# A nanobody against KhpA: reading the interface

The starting design is a nanobody that rests all three of its CDR loops against the RNA-binding protein KhpA from Armatimonadota. These binding effects and structures are predicted by a model, and experiments might show something different.

Target sequence: MSAEPTSPNEDPVAGLLLCIVRGIVDQPDRVELRSIDHGSETSYEVAVAQEDLGKVIGRQGRVANALRQAARAAAMPTRRRVQVEIVS

Starting nanobody: DVQLVESGGGSVQAGGSLRLSCAASGRLSNFYSMAWFRQAPGKEREFVVAILLIGRDTSYADSVKGRFTISVDNAKDTVYLQMNSLKPEDTAVYYCAAGKWYSFRRERFDYWGLGTQVTVSS

Predicted complex (target, then binder):
């Protein structure tokens, strides 16, 4: 059973980010995500409702930094570097 | 640039069924969302259905809910629209659309096919 590397369901970083962020915010239906591929690095943008932005960044950026650490862990099997940006 | 190619359109009598296909010339992994829209003569293009390619959440327009089903074949990089119990008001050009956002919002669909005609006669 080979995985299909072109399958959208096989982006574990995107899936993880959506799961976590939707669990944090008050308006999960407003959570959007895209990725931008820069060769060996992928940047993820996670958009949330403006009133949820503070929940996802957290005090002193601590939640956002935890999200970045989780994303990097999820990306380890792909051997790609990842960046995460939270926007509204 | 990625091309979306619709097929499967045609003519059918009311109550009939059609299955539309949308093949991506690139890979579906370039997208987080796929959708079908339609446009009848003299009307604005309207939303029919969308699917988020992570987790497979779907959103259907009320006018098609229960009659239309969207599905994805990852191996073929193809999205399908099964249309059952067709009505004359379903007559339209059907467009496949894709977006690089995990989102149901129309504004996030930047890639569009040229469309396939569906005609439902009474």

Both chains are numbered sequentially, without an antibody numbering scheme. In CDR3, W101 and Y102 lie along the target's E32–R34 strand, with Y102 also reaching the helix residues L18 and R22, while S103, R105 and R108 gather around the target's E32. In CDR1, Y32 hydrogen-bonds to the target's D11 and S35. CDR2 meets the helix and the N-terminal loop around P8.

Each round changes the parent, the best design so far. Changes always name nanobody residues.

## CDR2 and its neighbours

Round 1 makes L53→M/I54→E in CDR2, where L53 touches the target's P8 and I54 its L18. The design ranks far worse, and the model cannot place it reliably. A charge beside hydrophobic L18 is a plausible cause, though the methionine may contribute.

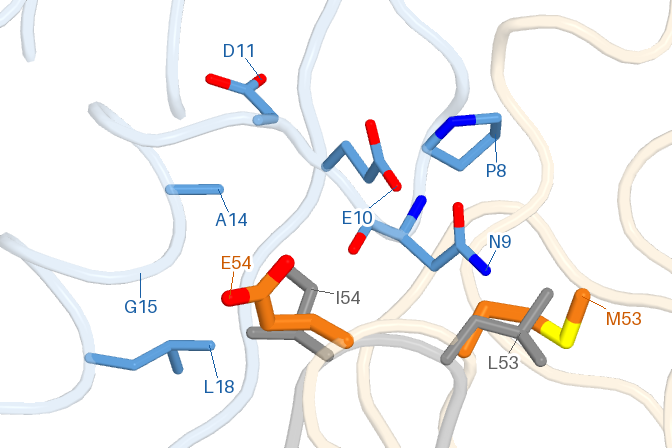
L53→M/I54→E near target P8, A14 and L18, with old side chains gray, new ones orange and target residues blue. These views use one predicted model apiece and draw its polar contacts as dashes; some don't hold up in repeat predictions, and the text doesn't count them.

Round 2 tries L53→F/D57→E. L53 lies against P8, and D57 forms a salt bridge with the target's R22. Predicted affinity is higher, and this design becomes the parent. F53 rests on the target's N9, while E57 keeps the bridge. The broad ring or the longer acid could be responsible; this round cannot separate them.

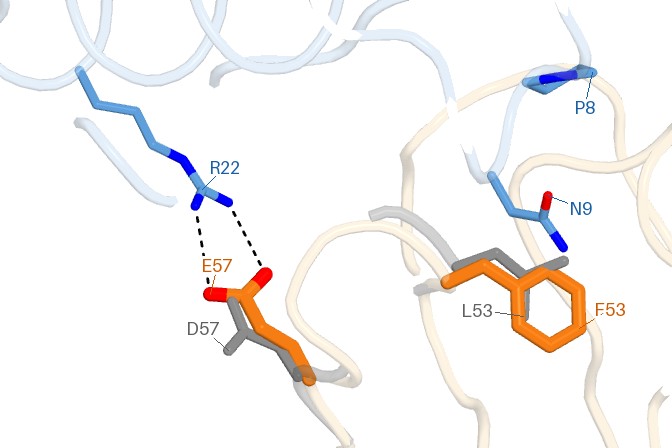
L53→F/D57→E with target P8, N9 and R22.

Round 3, F53→L/R108→S, replaces the ring against N9 and a CDR3 arginine paired with the target's E32. The modelled interaction gets much weaker, with no dependable pose. Since the starting design docks with L53, suspicion falls mainly on losing R108's salt bridge.

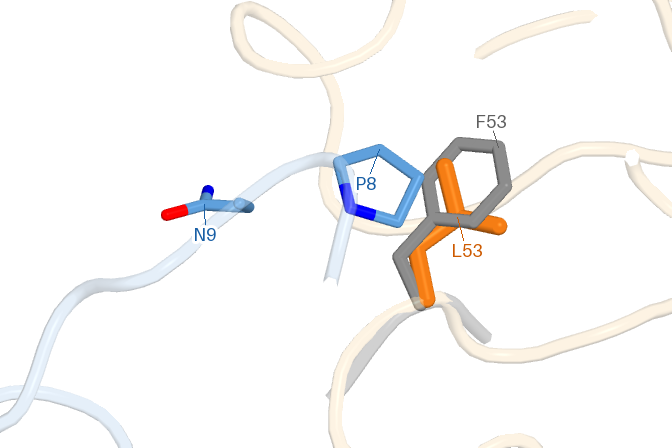
F53→L beside target P8 and N9.

Round 4 combines Y32→F/I54→V. In the parent, Y32 touches the target's P8, A14, L33 and R34 and hydrogen-bonds to S35, while I54 meets A14. The ranking hardly moves, so the parent stays. F32 lies against R34 and S35 without the hydrogen bond, and V54 only grazes the loop and helix. The contacts do not explain why these losses cost so little.

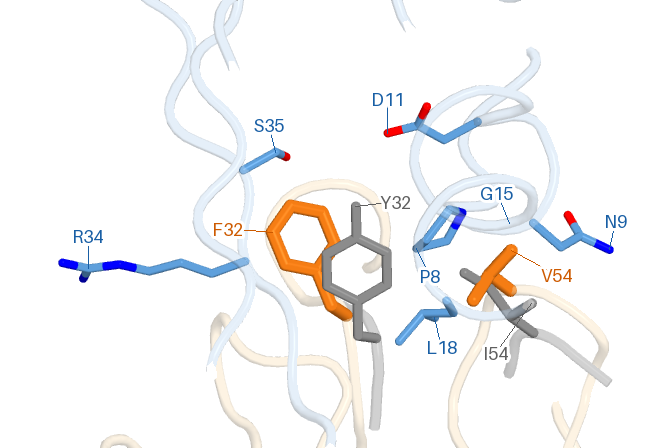
Y32→F/I54→V among target P8, L18, R34 and S35.

## CDR1, CDR3 and the target's strand

Round 5 makes L28→G in CDR1. L28 touches P8 in the starting design but has no lasting contact in the parent. Predicted affinity is about the same, and the change is dropped. Glycine makes no steady contact either, suggesting that this side chain contributes little.

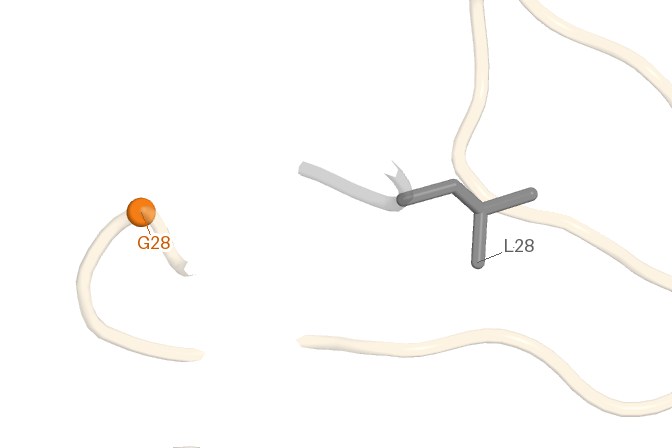
L28→G, with the old binder laid onto the new pose and no target residue close enough to draw.

Round 6, W101→Y, alters the CDR3 residue covering the target's E32, L33 and R34. It is predicted to impair binding severely, and no reliable pose emerges. Tyrosine is still aromatic, but probably covers too little of the strand to replace tryptophan's fused rings.

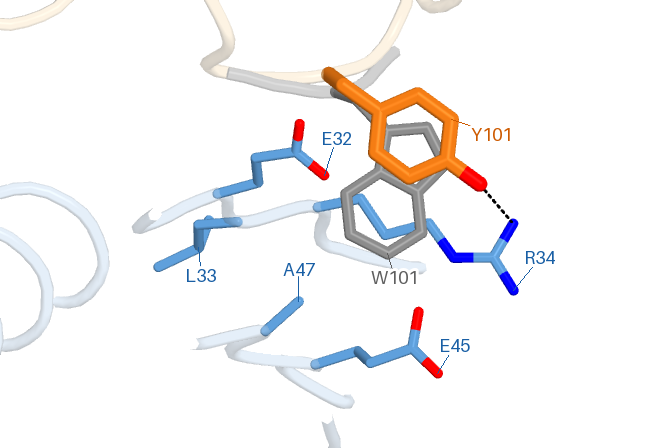
W101→Y over target E32, L33 and R34.

Round 7 pairs F31→L/W101→R, changing a CDR1 residue that brushes P8 and N9 along with the same tryptophan. The result ranks far worse. L31 skims P8, and the nanobody's S29 gains a hydrogen bond to the target's D37. R101 forms a salt bridge with the target's E45 but sits against positively charged R34. Repulsion and lost ring surface likely outweigh the new bonds, though the two changes are not separated here.

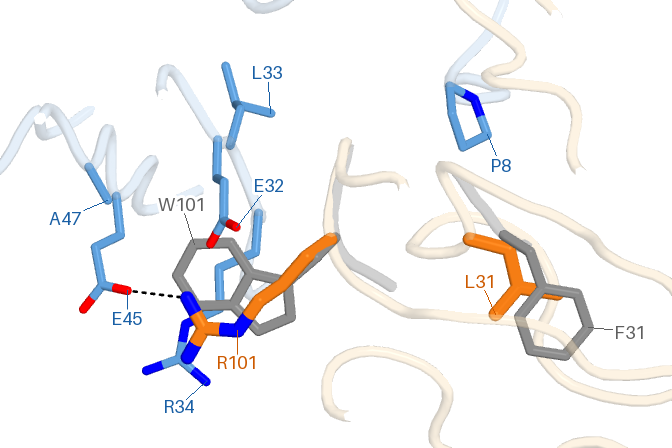
F31→L/W101→R with target P8, R34 and E45.

Round 8 applies R105→G to another CDR3 arginine that leans on the target's E32 and forms a salt bridge with it. Predicted affinity is much lower. Glycine holds no contact, and the nanobody's E107 now sits near E32. An attraction appears to have given way to repulsion, and glycine may also loosen the loop.

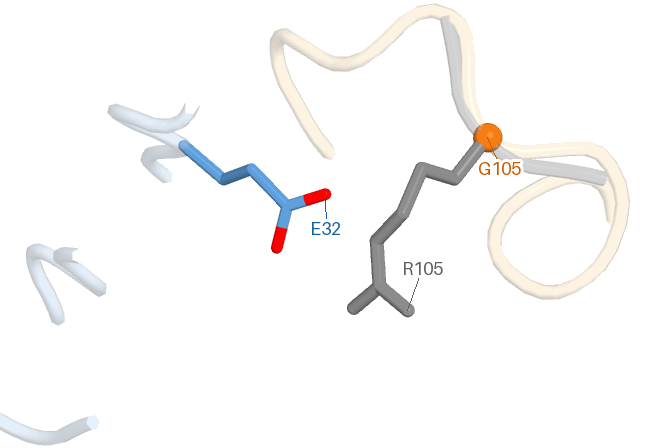
R105→G beside target E32.

Round 9 tests S29→R/R105→F. S29, in CDR1, lightly touches the target's S7, P8 and N9, while R105 pairs with E32. The modelled interaction gets weaker. R29 lies against N9, and F105 against the target's R30 and E32. A ring seems unable to make up for the missing positive charge, although R29's share is unknown.

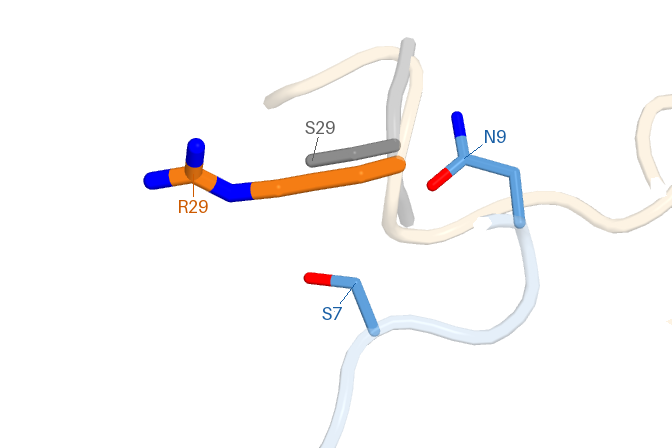
S29→R near target S7 and N9.

Round 10, L28→I, returns to the leucine with no lasting target contact. The design ranks level with the parent and is not kept. Isoleucine also finds no steady partner, again suggesting a tolerant position.

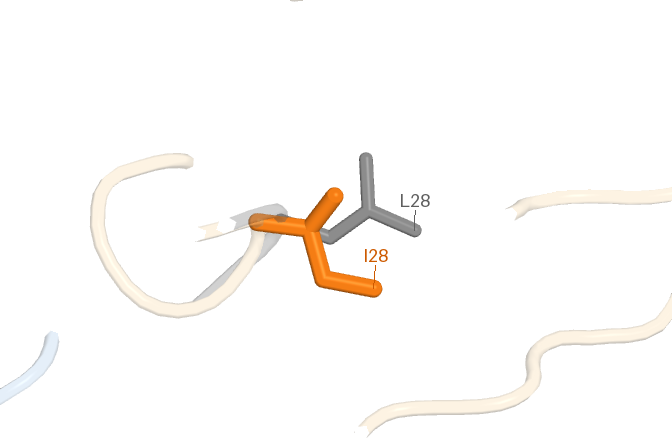
L28→I, with no target residue close enough to draw.

Round 11 makes N30→Y/F31→Y at two CDR1 residues that only graze the target's N-terminal loop. Predicted binding is essentially unchanged, so the parent remains. Y30 has no steady contact, and Y31 brushes P8. Elsewhere, the nanobody's Y32 and Y102 gain hydrogen bonds to the backbones of S35 and P8, respectively. Extra bonds in a model need not mean a better ranking.

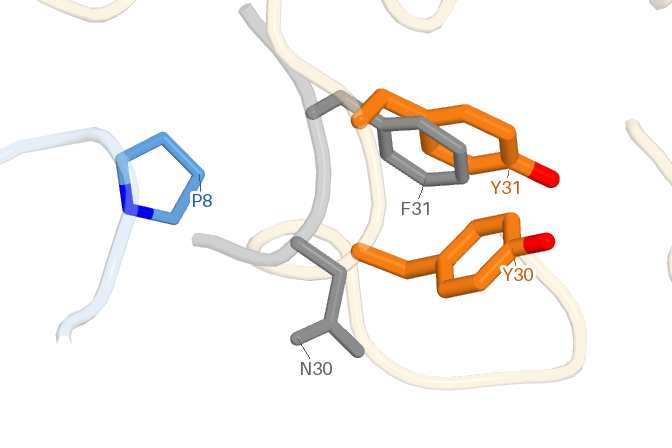
N30→Y/F31→Y near target P8.

## The aromatic residues at the helix and strand

Round 12 combines S29→Y/Y102→E. S29 is peripheral, whereas Y102 touches the target's L18, R22 and L33, hydrogen-bonds to R22 and pairs backbone to backbone with L33. The changes are predicted to diminish binding sharply. Y29 meets S7 and W101 reaches the target's A47. E102 keeps the backbone bond and the L18 contact but loses R22, and E57's salt bridge to R22 disappears too. An acid probably suits this leucine-lined spot poorly, though Y29 is not tested alone.

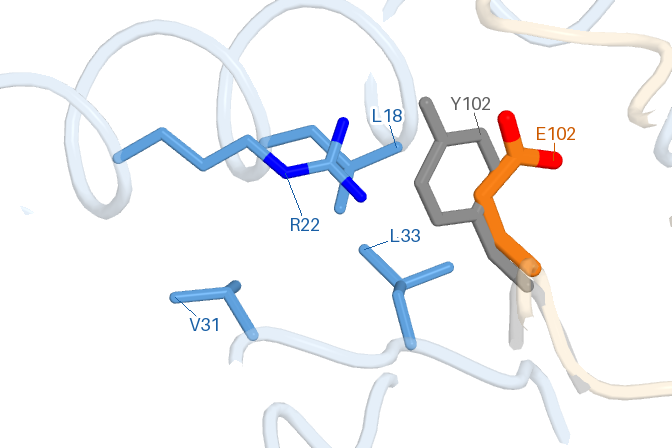
Y102→E among target L18, R22, V31 and L33.

Round 13, Y32→D, replaces the CDR1 ring that spans P8, A14, L33 and R34 and hydrogen-bonds to S35. The design ranks worse. D32 scarcely reaches S35, and the pose shifts. A short, charged side chain presumably cannot fill the space between the target's helix and strand.

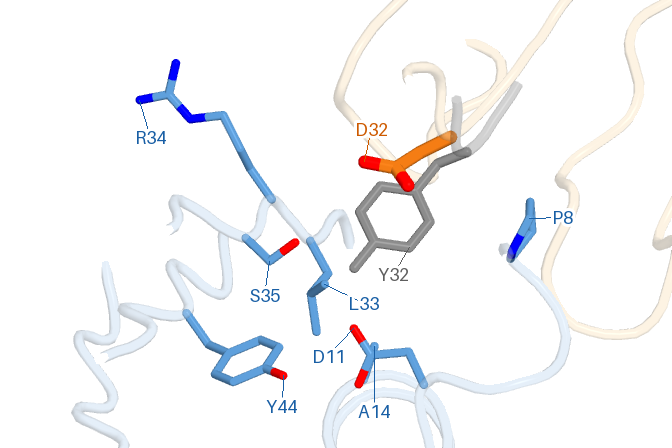
Y32→D among target P8, A14, L33, R34 and S35.

Round 14 puts W101→F against the target's E32–R34 stretch. Predicted affinity is far lower, and the model finds no trustworthy placement. Phenylalanine fares like tyrosine, which points to ring size or shape rather than tyrosine's hydroxyl.

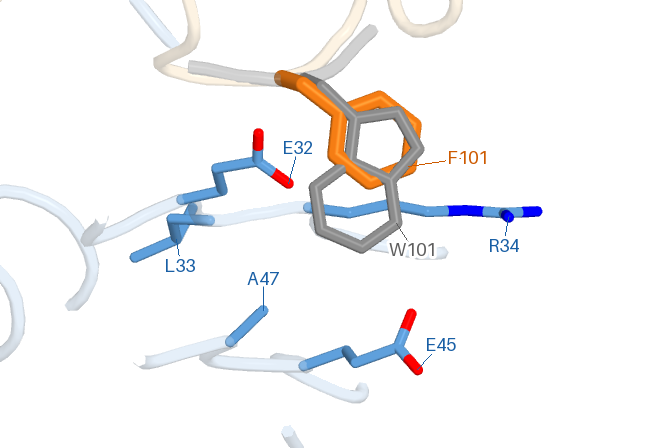
W101→F over target E32, L33 and R34.

Round 15 makes W101→R alone, at that same strand contact. The modelled interaction gets much weaker, again without a settled pose. This change is therefore enough to account for round 7, and every replacement tried suggests that the strand favors tryptophan's broad, flat surface.

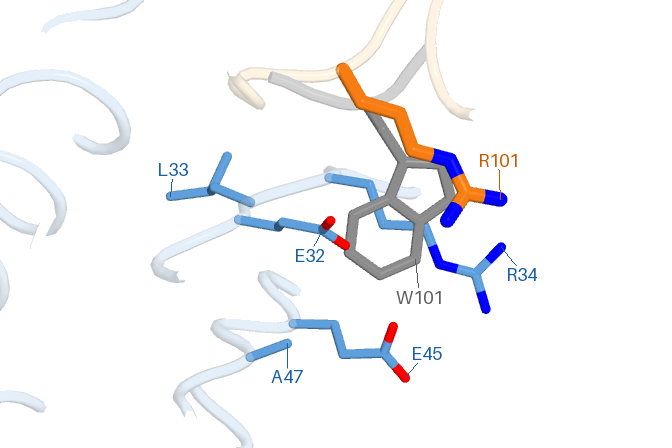
W101→R with target E32, L33, R34 and E45.

Round 16, Y102→F, removes the hydroxyl from the residue that lies against L18, R22 and L33 and hydrogen-bonds to R22. It is predicted to improve binding and is carried forward. F102 loses that bond but keeps all those neighbours and the backbone pairing with L33, while S29 gains a hydrogen bond to the target's S7. The position appears to need a hydrophobic ring more than a polar tip.

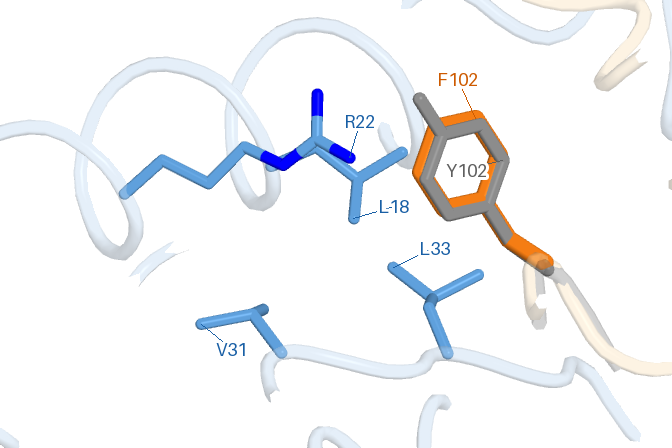
Y102→F among target L18, R22, V31 and L33.

## The CDR1 and CDR2 flanks

Round 17 tries Y32→F/E57→D on the new parent. Y32 sits between helix and strand, hydrogen-bonded to S35, and E57 pairs with R22. The design ranks far worse. F32 retains P8, A14, L33 and R34 but loses S35, while D57 still bridges to R22. Either the missing hydroxyl or the shorter acid could be responsible.

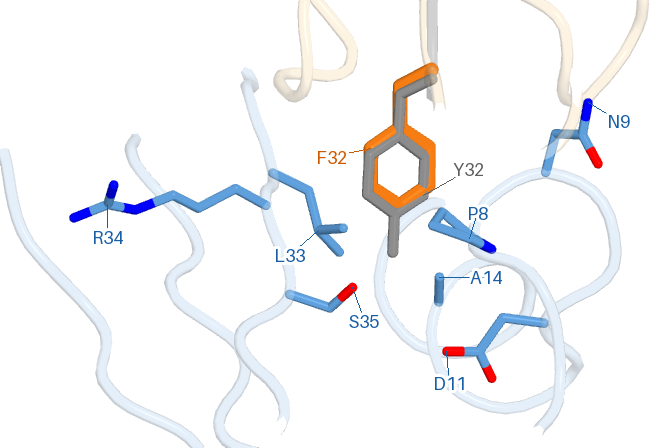
Y32→F near target P8, D11, A14 and S35.

Round 18 isolates E57→D at the R22 salt bridge. Predicted affinity is lower, though the drop is smaller than in round 17. The bridge survives, so glutamate's extra reach may simply give it better geometry. The comparison also suggests that Y32's hydroxyl helps in this parent, despite the neutral result in round 4.

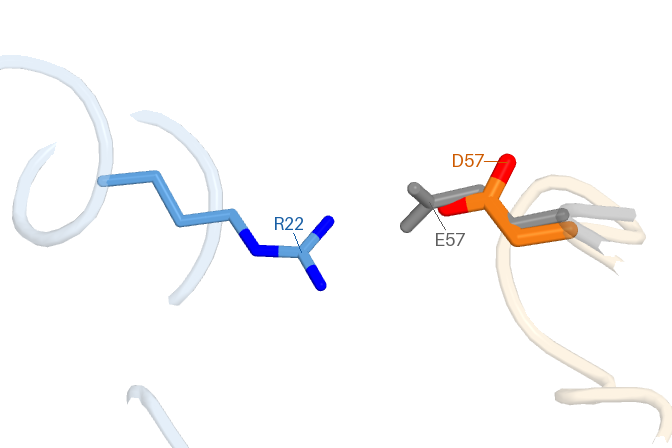
E57→D facing target R22.

Round 19 makes S29→G/F31→L in CDR1, where S29 hydrogen-bonds to S7 and F31 brushes P8 and N9. The pair is predicted to boost binding and is kept. G29 and L31 only skim the target's P5 and P8, respectively. However, the nanobody's N30 now hydrogen-bonds to S35, and framework K76 rests on N9, which F53's ring leaves. Smaller residues may let CDR1 settle differently, but neither change can be credited alone.

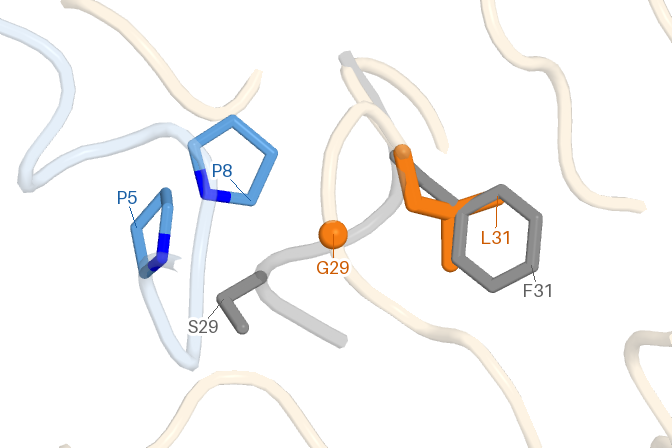
S29→G/F31→L near target P5 and P8, with the old binder laid onto the new pose.

## The whole interface

The best design comes from round 19 and carries S29→G/F31→L/L53→F/D57→E/Y102→F. It ranks far better than the start, and its interface is predicted with confidence.

Final nanobody: DVQLVESGGGSVQAGGSLRLSCAASGRLGNLYSMAWFRQAPGKEREFVVAILFIGRETSYADSVKGRFTISVDNAKDTVYLQMNSLKPEDTAVYYCAAGKWFSFRRERFDYWGLGTQVTVSS

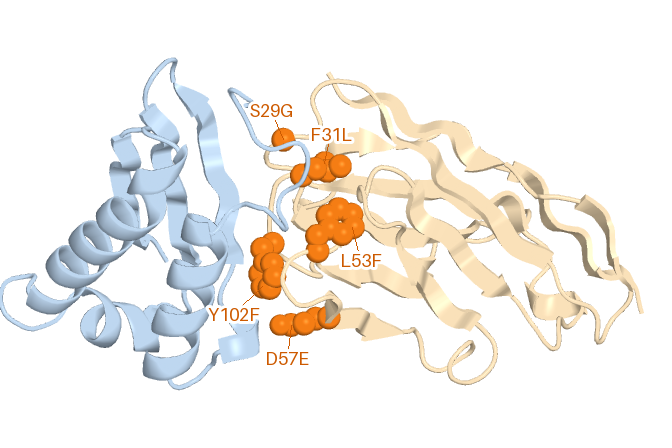
The final complex, with the target pale blue, the nanobody pale orange and side chains that differ from the start as orange spheres.

The predictions favor a binder that covers the target's E32–R34 strand with tryptophan at 101 and places phenylalanine at 102 against L18, R22 and L33, backbone paired with L33. They favor arginine at 105, and probably at 108, around the target's E32, where S103 adds a hydrogen bond. Glutamate at 57 is preferred for reaching R22, and tyrosine at 32 for combining a ring with hydrogen bonds to D11 and S35.

At the edges, the best design has hydrophobic F53 and I54 against P8 and the helix, and smaller residues at 29 and 31, though these are never tested singly. Position 28 tolerates both replacements tried. The predictions argue against smaller rings or arginine at 101, removing the positive charges around the target's E32, and acids at nanobody position 32 and probably at 54 and 102.